# Design review: a minibinder for eIF5A-4

The target is eukaryotic translation initiation factor 5A-4.

Target sequence: MSDEEHHFESKADAGASKTYPQQAGTIRKNGYIVIKGRPCKVVEVSTSKTGKHGHAKCHFVAIDIFNAKKLEDIVPSSHNCDVPHVNRTDYQLIDISEDGFVSLLTENGNTKDDLRLPTDDTLLNQVKGGFEEGKDLVLSVMSAMGEEQICAVKDIGTKT

Starting binder sequence: GPPAREAQAARLRRFIRRLRRRIEILREEARRNAGSSRAERIERRIERIERTIRKLERFLEALQ

In silico complex, binder last:
């Protein structure tokens, strides 16, 4: 293990804006929003006016995309919210270490080996089981605001 | 640049060496279990690793 390897994780969002502004009234269900510093996926949006002359307000119910906690916010519809840049990258799984780290390969030959096996039991079993059976696996990695997580696995089959 | 390509090539060579070592271990295990369904499963794992090594070797060749 080498301390110079820590730069792989920290460079996921280096030098780029982590968020962009968007008016609350334009954010829809299945869109993204930052709530309390967390990247979240919106699961409900409701809009209400207070009184005859009140401004419309948006009530967001959202789920943190990494830790799955429910978060809510109420924002005037004309105000800007922060919206995270959310990326999803597919990698071929090439190895699993004894310490529970995965080695991943991009289509252009770059390697990534700073992620641990998923903690979700279903996903963990799919990855470990499929790898041990000799399957060709592709892992999807979601990234936002300096965090990354394996979020899906698929068997791409063997082609000759 | 050249330092980034050298670092990538070094990582690919390291992975290839690790995977070849894993194949040697698996071949020995397959011999100990010759003629069994366990040996057949081990051979499938070896074939998978061999495909991976060929892919890594292609990338390594392209960097030069």
């Amino acid at each position: 293990m080498s301390d110079e390897e820590h730069h792989f994780e920290s460079k996921a969002d280096a030098g780029a804006s982590k968020t962009y502004p968007q008016q609350a009234g334009t954010i829809r269900k299945n869109g993204y929003i930052v709530i309390k510093g967390r990247p979240c996926k919106v699961v409900e949006v409701s809009t209400s006016k207070t009184g005859k002359h009140g401004h419309a307000k948006c009530h967001f119910v959202a789920i943190d995309i990494f830790n799955a906690k429910k978060l809510e916010d109420i924002v005037p519809s004309s105000h800007n919210c922060d919206v995270p840049h959310v990326n999803r990258t597919d990698y071929q799984l090439i190895d699993i270490s004894e310490d529970g780290f995965v080695s991943l390969l991009t289509e252009n030959g770059n390697t990534k080996d700073d992620l641990r096996l998923p903690t979700d039991d279903t996903l963990l079993n799919q990855v470990k089981g499929g790898f041990e059976e000799g399957k060709d696996l592709v892992l999807s990695v979601m990234s936002a605001m300096g965090e990354e997580q394996i979020c899906a696995v698929k068997d791409i089959g063997t082609k000759t | 640049g050249p330092p980034a390509r050298e670092a990538q090539a070094a990582r690919l060579r390291r992975f290839i060496r690790r995977l070849r070592r894993r194949i040697e271990i698996l071949r020995e295990e397959a011999r100990r279990n010759a003629g069994s369904s366990r040996a057949e499963r081990i051979e499938r794992r070896i074939e998978r690793i061999e495909r991976t090594i060929r892919k890594l070797e292609r990338f390594l060749e392209a960097l030069q």

All structures and outcomes here are computed predictions, not experimental measurements.

## 1. R18T, R22F, L56F

Binder R18 and R22, on helix 1, both form salt bridges with target D95, while L56, on helix 2, rests against target L105. With these changes, the binder is predicted to bind far more loosely, so the starting design remains the parent sequence.

No reliable bound structure emerges. Removing both positive charges beside target D95 is a plausible cause, though the changes cannot be separated.

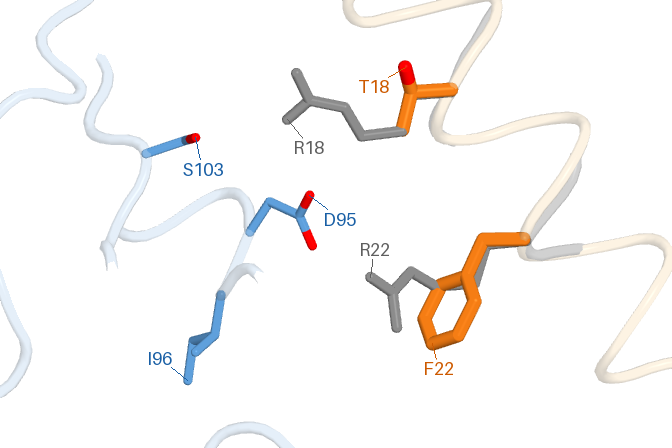
R18T and R22F overlaid on the parent's pose near target D95, I96 and S103, with old side chains gray, new ones orange and target residues blue. Each close-up shows one of several predicted models, with close polar atoms joined by dashes; only those that persist from model to model count as bonds in the text.

## 2. Q8N, R18K, F59W

Binder Q8 hydrogen-bonds to the target's N108–N110 segment, R18 pairs with target D95, and F59 lies against target L105 and E107–G109. Carrying these changes, the modelled complex appears far less stable, and the mutant is dropped.

Its placement is uncertain. Asparagine may fall short of the target backbone, or tryptophan may crowd the turn.

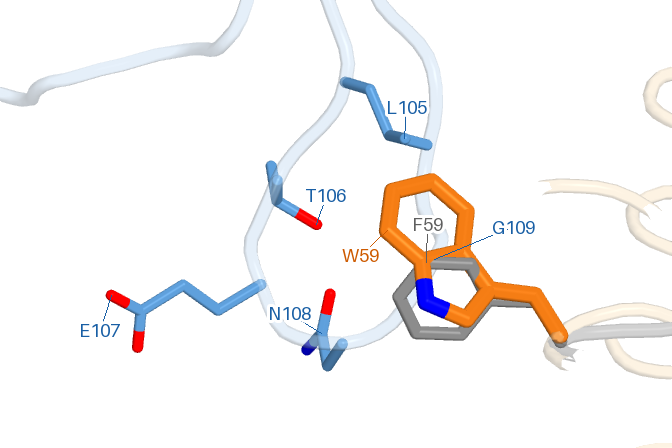
F59W overlaid on the parent's pose beside target L105–G109.

## 3. K55L

On helix 2, binder K55 hydrogen-bonds to target Q92 and leans on target L105. For K55L, the predicted binding verdict is neutral, and the parent sequence stays.

Leucine keeps the L105 contact but loses the hydrogen bond. Binder R11 and R48 also lose contact with target T111 and K135, respectively. Nonpolar contact may matter more here than the bond to Q92.

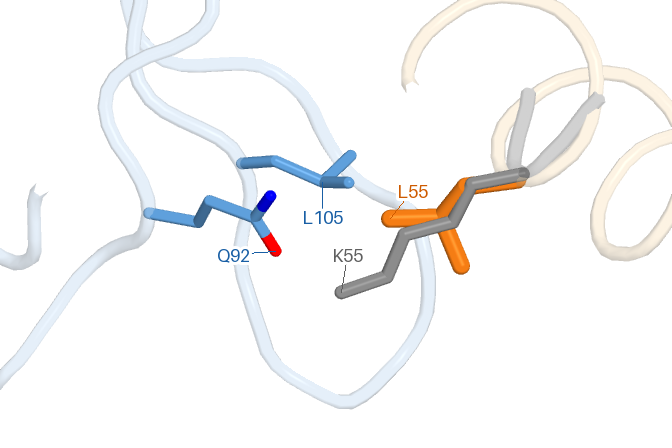
K55L beside target Q92 and L105.

## 4. R48K

Binder R48, on helix 2, lies along the target's G134–D136 loop and forms a salt bridge with D136. If R48K is made, binding is expected to be poorer, so arginine stays.

The mutant cannot be placed with confidence. Since lysine preserves the charge, arginine's reach or broad guanidinium group probably matters.

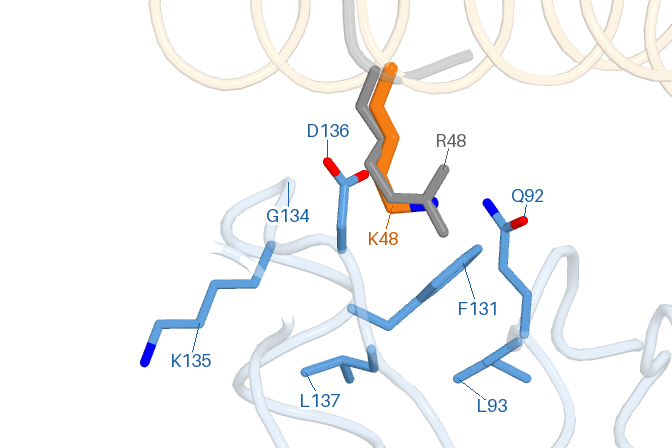
R48K among target Q92, F131 and G134–L137.

## 5. K55R, L56F

Binder K55 and L56 both touch target L105, and K55 also bonds to target Q92. The prediction is that this pair of changes weakens binding greatly, and neither is kept.

There is no dependable pose to inspect. Two larger side chains may overcrowd the surface around L105.

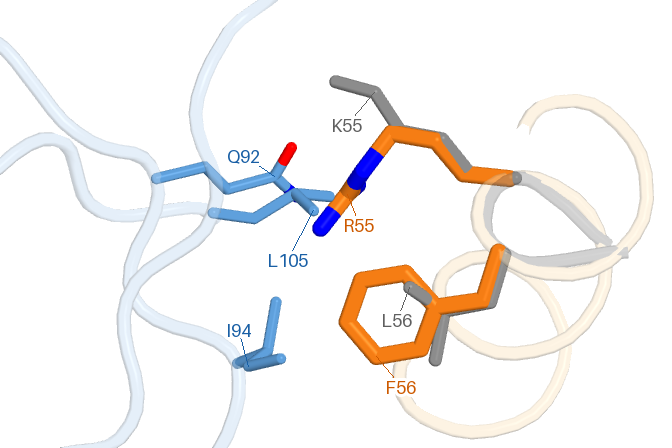
K55R and L56F overlaid on the parent's pose near target Q92, I94 and L105.

## 6. R18K, R51A

Binder R18 pairs with target D95, while R51, on helix 2, forms a salt bridge with target D136 and a hydrogen bond with target T158. With both changes, binding is expected to increase, and this mutant becomes the parent sequence.

The binder shifts: K18 pairs with target D113, and A51 makes no lasting contact. Binder F15 gains contact with D113, and R22 settles against target D95 and bonds to the backbone of target I96. Binder Q8, R11 and R45 give up some contacts. Helix 1 may sit better this way, but neither change can be credited alone.

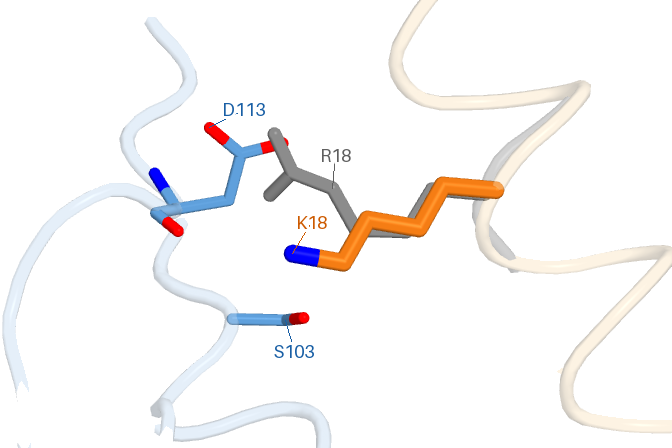
R18K near target S103 and D113, with the previous binder overlaid on the new pose.

## 7. K18H, R45I, I49H

Binder K18 pairs with target D113, while R45 and I49, on helix 2, touch target F131 and D95, respectively. This mutant is predicted to bind much more loosely and is set aside.

Its contacts cannot be assigned reliably. Histidine is shorter than lysine and mostly neutral, so losing the salt bridge at position 18 may contribute.

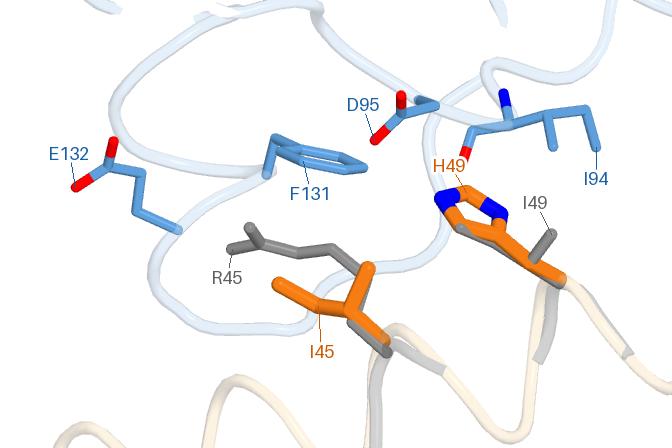
R45I and I49H overlaid on the parent's pose near target I94, D95, F131 and E132.

## 8. Q8L, K18H, T52V

Binder Q8 now only grazes target N108–N110, K18 pairs with target D113, and T52 sits against target I94. With these changes, the computed complex appears far less stable, so the parent sequence stands.

No clear binding mode results. Each change removes a charge or polar group, and K18H is again a suspect without being isolated.

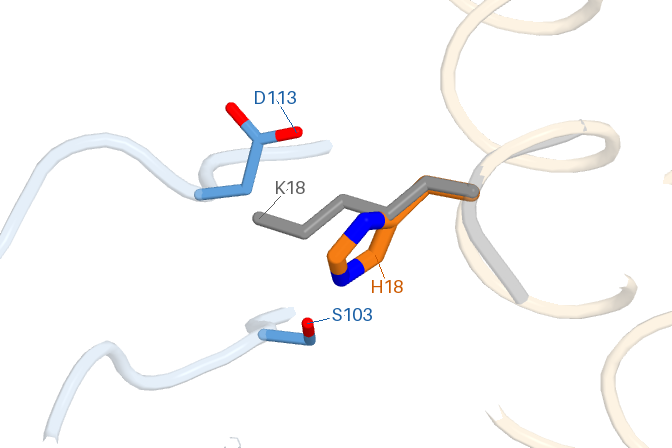
K18H overlaid on the parent's pose near target S103 and D113.

## 9. F15H

On helix 1, binder F15 presses against target S103, T111 and D113. Looking at F15H, the predicted verdict on binding is favorable, and the change joins the parent sequence.

H15 contacts target I94 and T111 and hydrogen-bonds to D113. Binder K18 moves its salt bridge from D113 to target D95, and binder L19 replaces R22 in packing against D95, though R22 keeps its salt bridge. Binder Q8 regains its bond to the backbone of target G109. A ring that can hydrogen-bond probably suits this largely polar patch better than phenylalanine does.

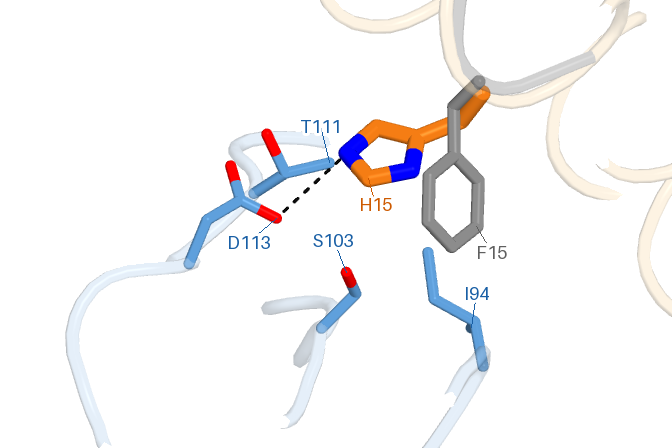
F15H among target I94, S103, T111 and D113, with the previous binder overlaid on the new pose.

## 10. I49L, L56V, F59M

Binder I49 now has no persistent target contact, L56 touches target I94 and L105, and F59 covers target L105 and E107–G109. If these changes are made, binding is expected to be far poorer, and none is retained.

The pose is unreliable. All three replacements remain hydrophobic, which suggests that shape matters along helix 2.

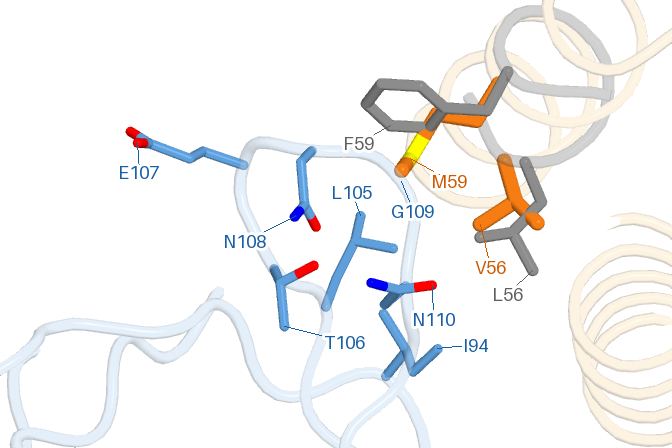
F59M and L56V beside target I94 and L105–N110.

## 11. F59M

This mutant changes only binder F59, whose ring covers target L105 and the E107–G109 turn. The prediction is that F59M sharply weakens binding, so phenylalanine stays.

The binder has no well-defined placement. Flexible methionine probably cannot reproduce the ring's flat contact, and this change could by itself account for the previous result.

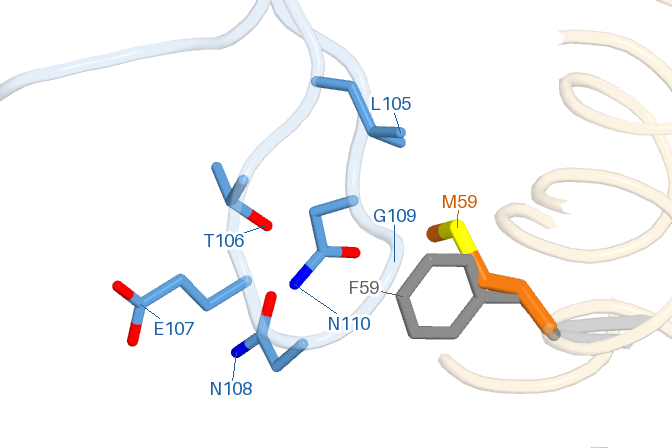
F59M overlaid on the parent's pose along target L105–N110.

## 12. R11K, R22F, F59L

Binder R11 hydrogen-bonds to target N110, R22 engages target D95 and the I96 backbone, and F59 covers target L105 and the adjoining turn. Once all three are replaced, binding is expected to decrease steeply, and the parent sequence is unchanged.

No trustworthy contacts emerge. Losing either R22's polar bonds or F59's ring could be responsible.

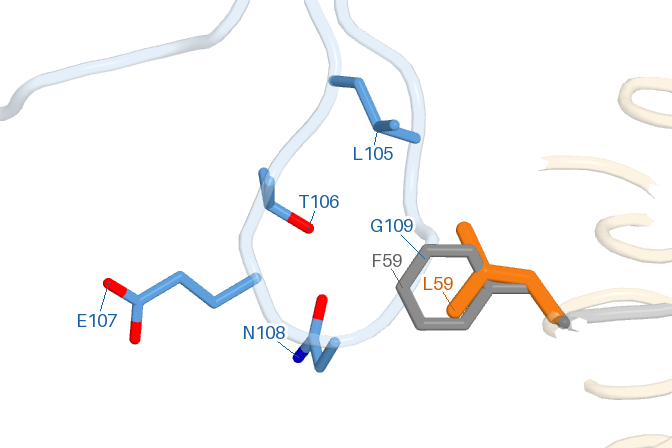
F59L overlaid on the parent's pose beside target L105–G109.

## 13. R22L

Binder R22 forms a salt bridge with target D95 and a hydrogen bond to the backbone of target I96. With R22L alone, the binder is predicted to hold the target far more loosely, so arginine is retained.

The mutant finds no convincing pose. Leucine can make neither interaction, which points to R22 as a polar anchor.

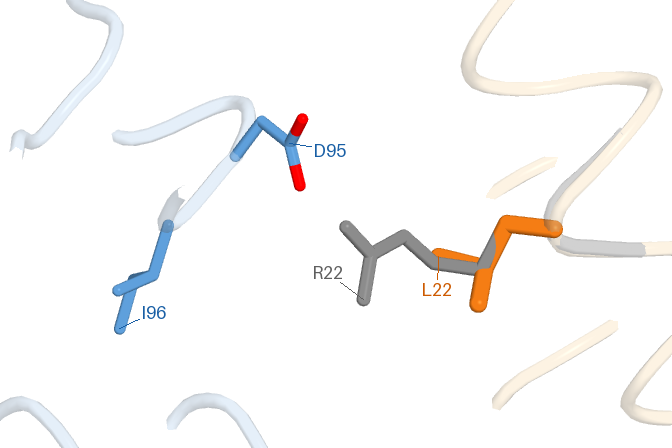
R22L overlaid on the parent's pose beside target D95 and I96.

## 14. E28V, F59M

Binder E28, on helix 1, has no regular partner on the target, while F59 rests on target L105 and E107–G109. Carrying both changes, the modelled complex appears much less stable, and the mutant is discarded.

Its geometry is uncertain. The lost ring is probably explanation enough, and E28V offers no evident rescue.

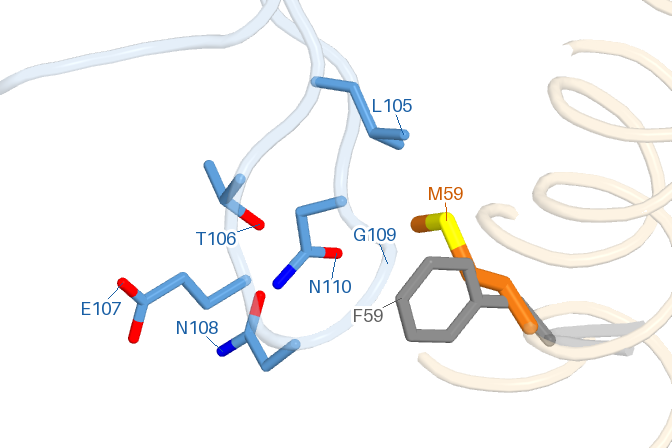
F59M overlaid on the parent's pose near target L105–N110.

## 15. R45H, F59M

Binder R45 now touches target E132 and G134, while F59 meets target L105 and the adjoining turn. For this pair, the computed binding verdict is strongly unfavorable, and the parent sequence stays.

The bound arrangement is doubtful. Because F59M is so costly alone, this mutant says little about R45H.

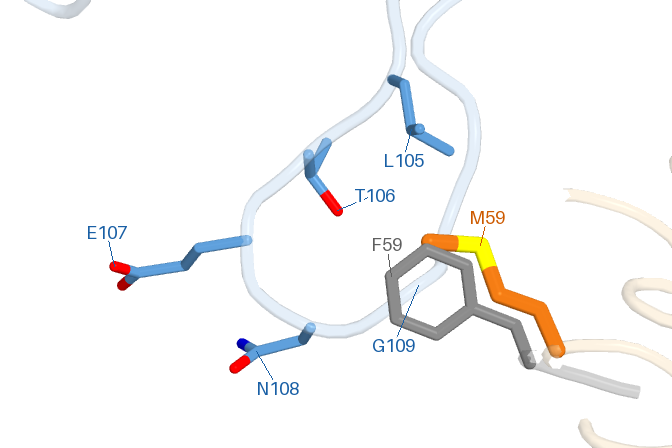
F59M beside target L105–G109.

## 16. P2R, L56V

Binder P2, at the start of helix 1, makes no sustained target contact, while L56 lies against target I94 and L105. If both are changed, binding is predicted to be much poorer, so neither change is kept.

The pose is again uncertain. Shorter, β-branched valine may fail to reach the hydrophobic patch, although an effect of P2R cannot be excluded.

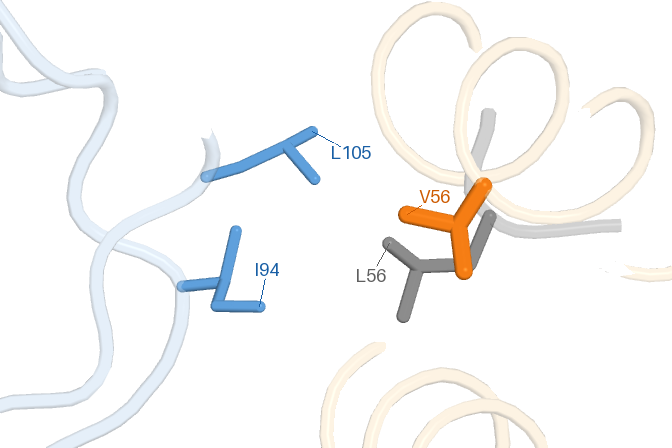
L56V beside target I94 and L105.

## 17. R11D, I25E, R45H

Binder R11 bonds to target N110, I25 has no consistent target contact, and R45 touches target E132 and G134. With these changes, binding is expected to increase, and the mutant becomes the parent sequence.

H45 lies against target F131 and E132, D11 only brushes target T111, and E25 has no steady partner. Histidine may fit well against this target helix, or the acidic residues may ease repulsion within the arginine-rich binder. The contacts do not clearly explain the gain.

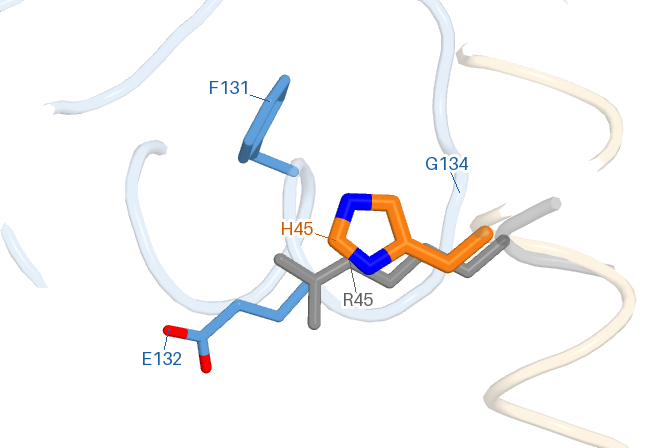
R45H beside target F131, E132 and G134.

## The resulting design

The best design overall carries R11D, F15H, R18K, I25E, R45H and R51A. It is predicted to bind far better than the start, with a confidently modelled interface.

Final sequence: GPPAREAQAADLRRHIRKLRRRIEELREEARRNAGSSRAERIERHIERIEATIRKLERFLEALQ

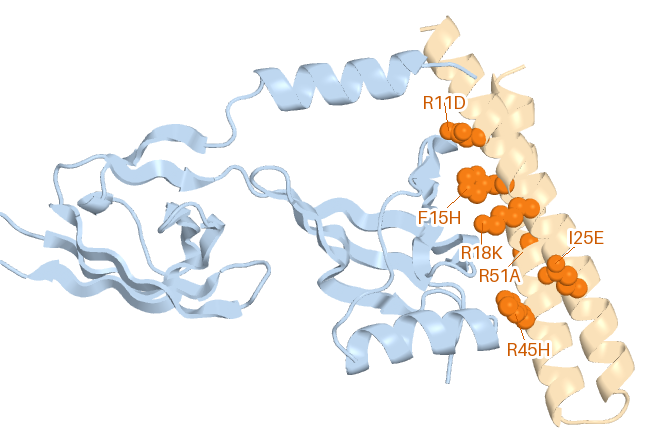
The final complex, with the target pale blue, the binder pale orange and side chains that differ from the start as orange spheres.

## What this target wants

On binder helix 1, the predictions favor polar partners for the target's acidic residues. R22 anchors target D95 and the I96 backbone, with K18 also pairing with D95. Histidine is preferred to phenylalanine at position 15, where it finally bonds to target S103 and D113. Binder R14 pairs with D113 and Q8 bonds to the target's N108–G109 backbone, though neither role is tested alone.

On helix 2, they favor arginine at 48 for target D136, phenylalanine at 59 over target L105 and its turn, and probably leucine at 56. Binder T52 contacts target I94, while position 55 accepts lysine or leucine. H45 and A51 are supported only in combination with other changes.

The predictions argue most directly against R22L, R48K and F59M, and less directly against resizing L56 or placing histidine at 18. Preserving charge at 48 or hydrophobicity at 59 appears insufficient without the matching shape.